Biochemist: A phenylalanine stands out on one strand of this site, with helices and loops making up the surroundings. The target is the quinol monooxygenase YgiN from Micrococcales, and the binder is a 77-residue minibinder.

The target sequence is MGDRLAGSVNVASFYYGVAMTFANVGTLGAVSGKRDELVRHLTRRNETLRQIGCLAYEVGVNDDDPDTVFVVELWESEEAHQSSLALPEVQASITAARPLLSGTFGGFRFEVAGSPLRD

The starting binder is DDDDDDDDEDREIRILAEMFLWLMGDRPPPNIGRIGLTPDEFRFVVRVAKRFSDYSRAEKRRAARIVRRWERHMARR

Predicted starting complex, target first:
């Protein structure tokens, strides 16, 4: 029944009338001994991120996995996240981070369906 | 024996491509011209990042050149 597929294609976007909150989660492998340097680059202060729609940007470590950096990002929309990649400060962090990466990546992205703590 | 210098270059290219995929996602943005790539270039880098071992050395090198051009374009902005 074509109406089922056609009717549901934009239902979530239409009901909310706004872009969905967007999450980008990553694990970044660091060259041995470079994890803390990678964390320093990724945690450099950047007030513009909040202004353009970043809701949370957390960079984490776990000593049981000393060569992995964890990143959890939450954005007002996927478009806000995409716009951040054009920021000079973000580009400088990307450029500085690249030689510190070992080539082990993981992660996933999702649209946020809701939060018990945040609107 | 046959993985000497090729393994090092492959790792460097994989980092560039997978970092691009992590940063940009797997679909060209609506305003892709603002990031200095064509939709075909974007999709090619994504394919290389997702199926790295399926591509020739020349194709991997092409993907790396695209990512480096993107980085230079974004740095000028």
């Amino acid at each position: 029944m074509g109406d089922r597929l056609a009717g549901s294609v934009n239902v979530a976007s239409f009901y909310y009338g706004v872009a969905m909150t967007f999450a980008n989660v990553g694990t970044l492998g660091a060259v041995s001994g470079k994890r803390d340097e990678l964390v320093r680059h990724l945690t450099r202060r950047n007030e513009t991120l909040r202004q353009i729609g970043c809701l949370a940007y957390e960079v984490g470590v776990n000593d049981d996995d000393p060569d992995t950096v964890f990143v959890v990002e939450l954005w007002e929309s996927e478009e806000a996240h995409q716009s951040s990649l054009a920021l000079p400060e973000v580009q400088a962090s990307i450029t500085a981070a690249r030689p510190l990466l070992s080539g082990t990546f993981g992660g996933f992205r999702f649209e946020v369906a809701g939060s018990p703590l945040r609107d | 024996d046959d993985d000497d210098d090729d393994d090092d270059e492959d790792r460097e290219i994989r980092i560039l491509a997978e970092m691009f995929l992590w940063l940009m996602g797997d679909r060209p943005p609506p305003n892709i011209g603002r990031i200095g790539l064509t939709p075909d270039e974007f999709r090619f880098v994504v394919r290389v990042a997702k199926r790295f071992s399926d591509y020739s050395r020349a194709e991997k090198r092409r993907a790396a050149r695209i990512v480096r051009r993107w980085e230079r374009h974004m740095a000028r902005r």

Structural biologist: The structures and all effects on binding are computed, so treat them as plausible guesses rather than measurements. Each candidate carries edits to the best binder so far, the template, and is compared with it.

Biochemist: What does W22K do?

Structural biologist: It is predicted to be tolerated, and the template stays. In the binder's first helix, Trp22 lies against target Leu28 and Val71. Lysine gives up those contacts but touches target Phe105 and hydrogen-bonds to Asn24, which may compensate.

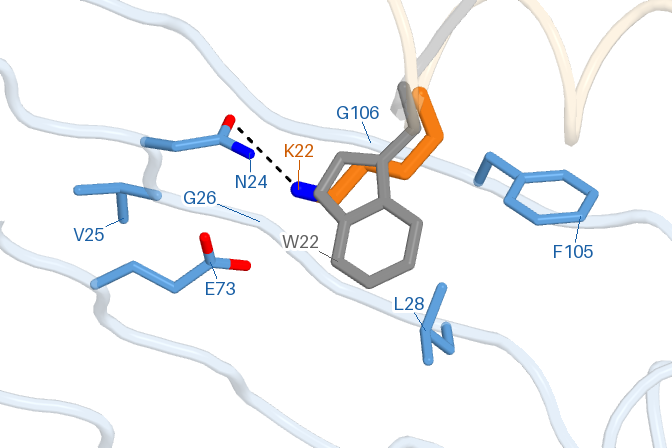
W22K, with the old side chain gray, the new one orange, and target residues including Asn24, Leu28 and Phe105 blue. These views use one predicted model apiece and draw its polar contacts as dashes; some don't hold up in repeat predictions, and the text doesn't count them.

Biochemist: And E18V+L23Q?

Structural biologist: Predicted binding is essentially unchanged, so neither is kept. Binder Val18 meets target Phe105 as the glutamate does. Binder Gln23, though polar, preserves leucine's contacts with target Leu85 and Ile94 and the backbone hydrogen bond to Arg109.

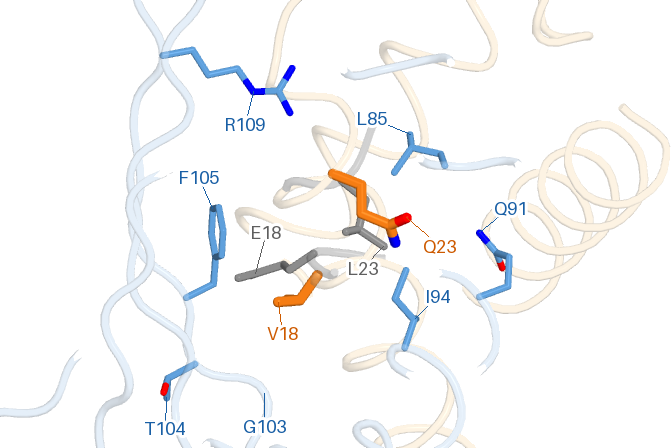
E18V+L23Q near target Leu85, Ile94, Phe105 and Arg109.

Biochemist: How about W22T+E71T?

Structural biologist: The pair is predicted to be very damaging, with no reliable placement of the binder. Threonine has little of binder Trp22's bulk and cannot replace the salt bridge from Glu71, in the binder's third helix, to target Arg98. Either loss could be responsible.

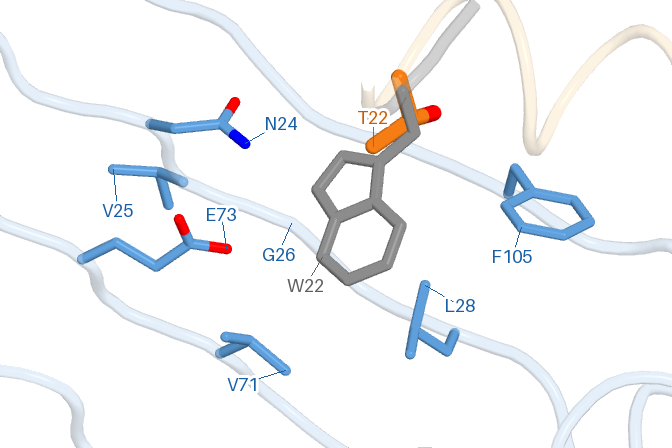
W22T laid onto the template's pose, near target Leu28, Val71 and Phe105.

Biochemist: What happens with M19Q+W22F?

Structural biologist: The modelled interface improves, and this becomes the template. Binder Met19 rests among target Ile94, Arg98, Leu101 and Phe105. Glutamine has similar reach and adds hydrogen bonds to Arg98 and the Ile94 backbone. Binder Phe22 settles against target Gly26, Leu28 and Phe105. The new bonds may help, but I cannot separate the two edits.

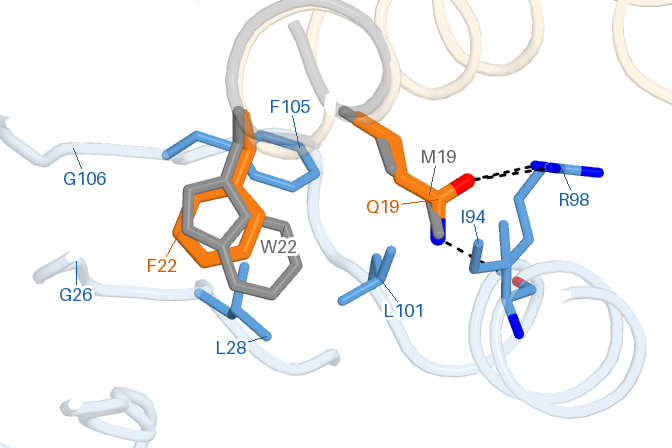
M19Q+W22F among target Gly26, Leu28, Ile94, Arg98 and Phe105.

Biochemist: What about R14E+G25Y?

Structural biologist: Predicted binding is greatly reduced, and the binder's position becomes uncertain. Binder Arg14 donates a hydrogen bond to the backbone of target Gly103, which glutamate's side chain cannot do. Binder Gly25, in a loop grazing target Arg109, may also leave little room for a ring.

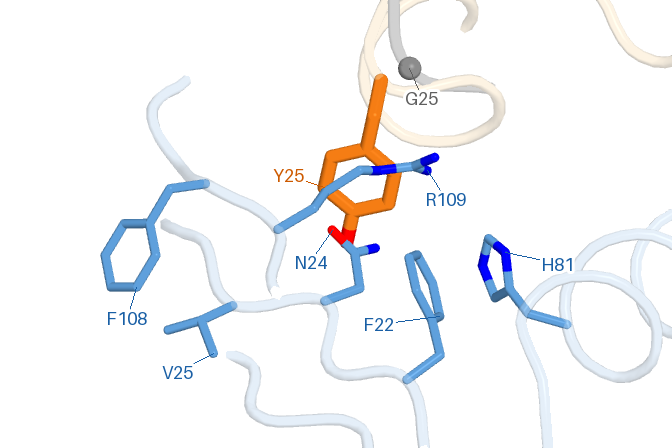
G25Y laid onto the template's pose, near target Asn24, His81 and Arg109.

Biochemist: And R11L+E71H?

Structural biologist: This is predicted to weaken binding, again without a dependable pose. Binder Arg11 only brushes target Ser102, so losing the charge that pairs binder Glu71 with target Arg98 seems the likelier cause, though it is not isolated.

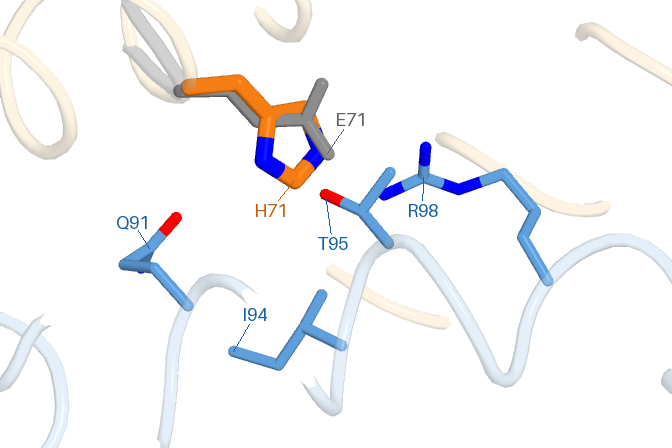
E71H laid onto the template's pose, near target Thr95 and Arg98.

Biochemist: What does M24Y do?

Structural biologist: It is predicted to be advantageous and joins the template. Like methionine, binder Tyr24 leans on target Leu85 and makes a backbone hydrogen bond to Arg109. Elsewhere, binder Trp70 gains contact with target Gln91, while binder Gln19 loses target Leu101. The ring may seat the binder differently, but its own contacts don't explain the gain.

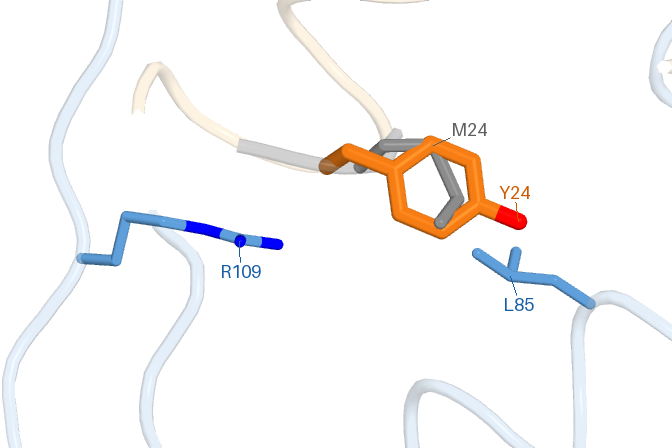
M24Y beside target Leu85 and Arg109.

Biochemist: How does E18M+F22T fare?

Structural biologist: The modelled interface deteriorates sharply, leaving no trustworthy arrangement. Threonine is probably too short to cover target Gly26, Leu28 and Phe105 as binder Phe22 does, whereas the tolerated lysine has a long chain. Binder Met18 could also contribute.

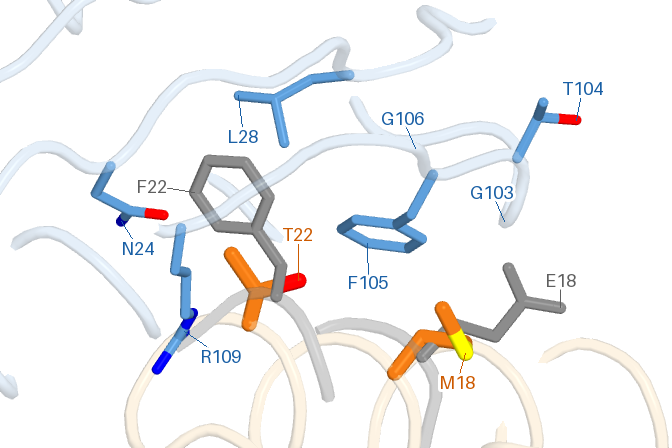
E18M+F22T near target Asn24, Leu28 and Phe105.

Biochemist: And Q19D+F22Y?

Structural biologist: The modelled interaction gets much weaker. Binder Tyr22 keeps the ring's contacts and adds a hydrogen bond to target Glu73. Binder Asp19, however, loses glutamine's bonds to target Ile94 and Arg98. I suspect the aspartate, which is shorter and lacks the amide donor, although the tyrosine isn't cleared.

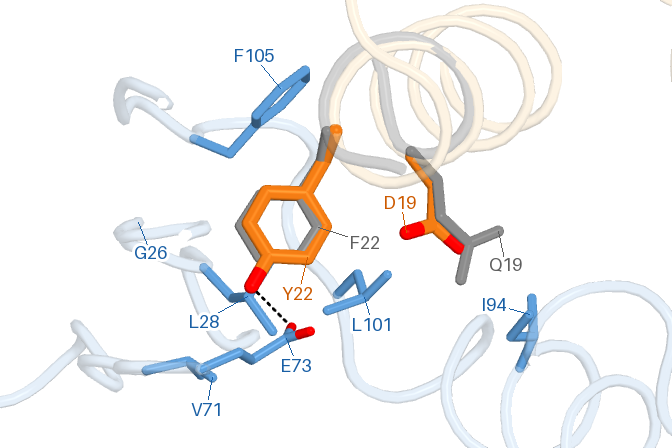
Q19D+F22Y among target Leu28, Glu73, Ile94 and Phe105.

Biochemist: What comes of Y24L?

Structural biologist: It is predicted to weaken binding greatly. Binder Leu24 only skims target Gln82, Leu85 and Ile94, and the backbone bond to Arg109 disappears, along with several contacts elsewhere. Since methionine and tyrosine both fit, leucine's shorter, branched shape may be the problem.

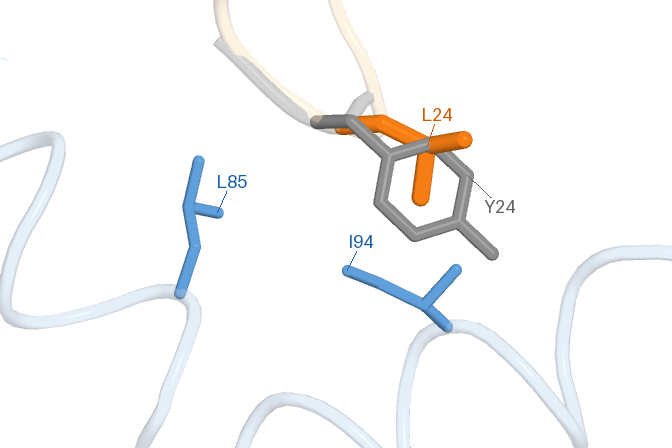
Y24L near target Leu85 and Ile94, with the template laid onto the new pose.

Biochemist: What about E18G+P30A?

Structural biologist: Predicted binding is greatly improved, making this the template. Binder Gly18 gives up most of glutamate's contact with target Phe105, and binder loop position 30 has no steady contact before or after. Yet binder Phe22 trades target Phe105 for Val71, binder Gln19 regains target Leu101, and binder Arg34 forms a salt bridge with target Glu79. Removing a side chain or freeing the loop may let the binder settle better, but neither edit can claim the credit alone.

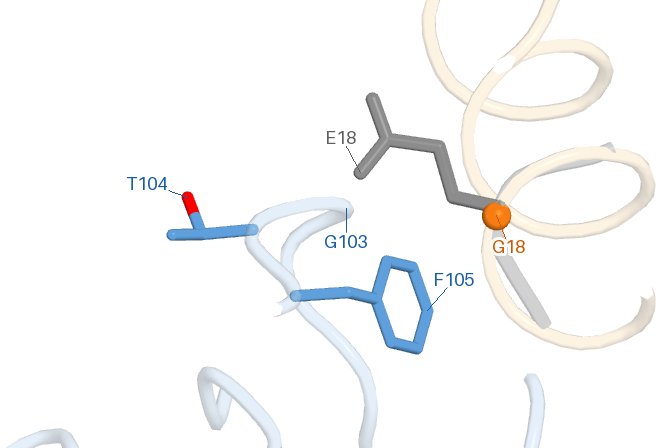
E18G beside target Gly103, Thr104 and Phe105.

Biochemist: And I15V+D26S?

Structural biologist: The pair is predicted to be tolerated, leaving the template as it is. Binder Val15 retains isoleucine's contacts with target Arg98 and Leu101 but loses Ser102. Binder loop position 26 makes no lasting contact either way.

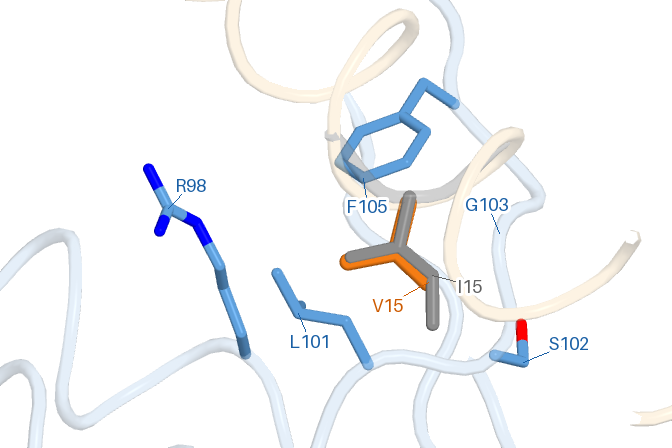
I15V near target Arg98, Leu101 and Ser102.

Biochemist: What does L23N do?

Structural biologist: Predicted binding is reduced. Binder Asn23 still meets target Leu85 but loses Ile94, and the binder's links to target Glu79, Gln91 and Thr95 are affected too. Leucine and glutamine both reach Ile94, so that contact may matter more than strict hydrophobicity.

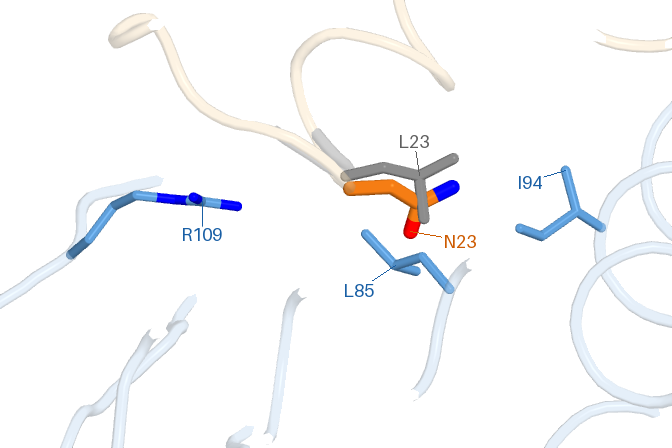
L23N beside target Leu85, Ile94 and Arg109.

Biochemist: How about I15V+R77Q?

Structural biologist: Predicted binding is about the same, and neither is kept. Binder Val15 again sheds only target Ser102, while the binder's terminal residue grazes target Ala86 as either arginine or glutamine.

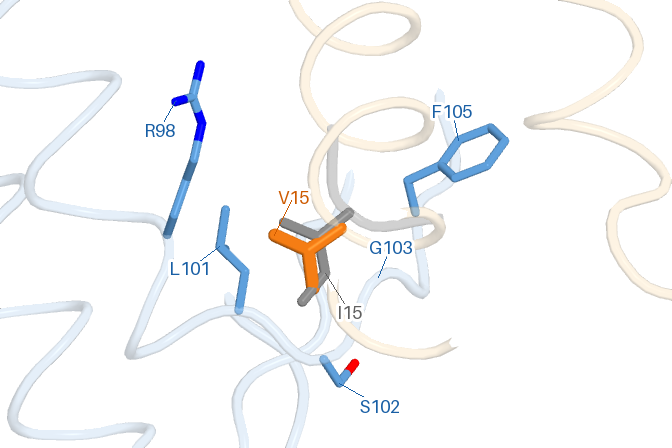
I15V with target Arg98, Leu101 and Ser102.

Biochemist: And L23N+S53D?

Structural biologist: The modelled interaction gets weaker. Binder Asn23 again misses target Ile94, and the bonds to target Glu79 and Thr95 are lost. Binder loop position 53 has no steady contact in either form, so the asparagine probably explains it.

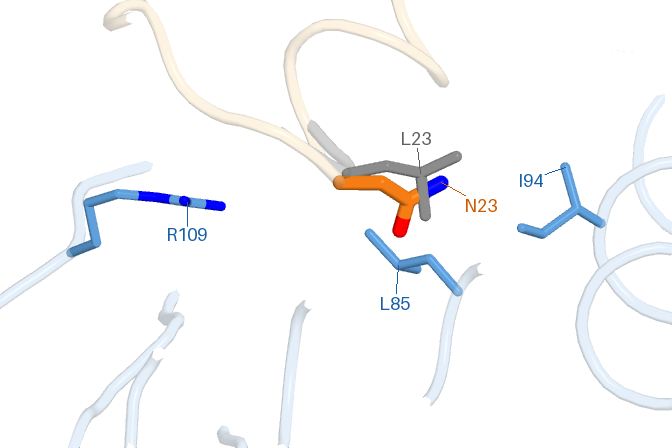
L23N near target Leu85, Ile94 and Arg109.

Biochemist: What does D1S do?

Structural biologist: Predicted binding is effectively unchanged, so the template stays. Neither aspartate nor serine at the binder's first position holds on to the target.

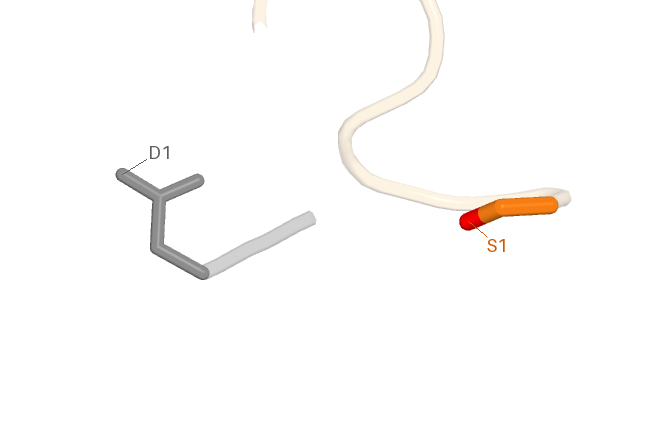
D1S, with the template laid onto the new pose and no target residue close enough to draw.

Biochemist: Which design is best overall?

Structural biologist: The one carrying E18G+M19Q+W22F+M24Y+P30A. Its predicted binding is greatly improved over the start, and its interface is confidently modelled.

Its sequence is DDDDDDDDEDREIRILAGQFLFLYGDRPPANIGRIGLTPDEFRFVVRVAKRFSDYSRAEKRRAARIVRRWERHMARR

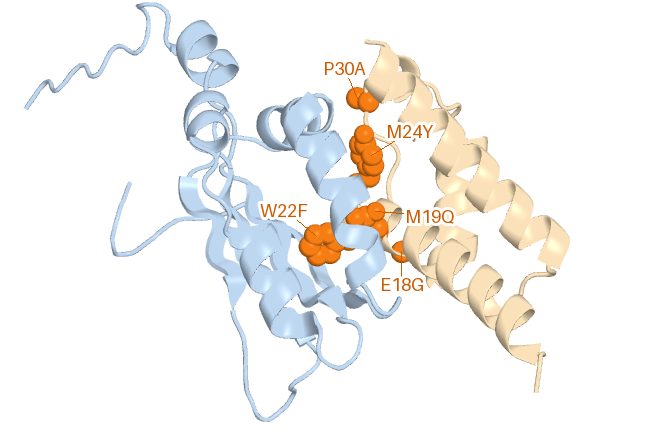
The final complex, with the target pale blue, the binder pale orange and the side chains that differ from the start as orange spheres.

Biochemist: So what does this target want from a binder?

Structural biologist: The predictions favor an interface carried by the binder's first helix. Position 15 suits isoleucine or valine against target Leu101, and position 19 a glutamine bonding to target Ile94 and Arg98. Position 22 suits phenylalanine over target Gly26, Leu28 and Val71. Position 23 needs enough reach for target Leu85 and Ile94, and position 24 does best with tyrosine against Leu85. Binder Gly18 and Ala30 are favored as a pair.

Around that core, binder Arg14 meets target Gly103, binder Arg34 and Glu71 pair with target Glu79 and Arg98 respectively, and binder Trp70 and Met74 cover target Gln91.

In the binder, the predictions disfavor Asn23 and especially Leu24. Thr22, Asp19, replacing Glu71 and combining Glu14 with Tyr25 also look risky, although that evidence comes only from paired edits.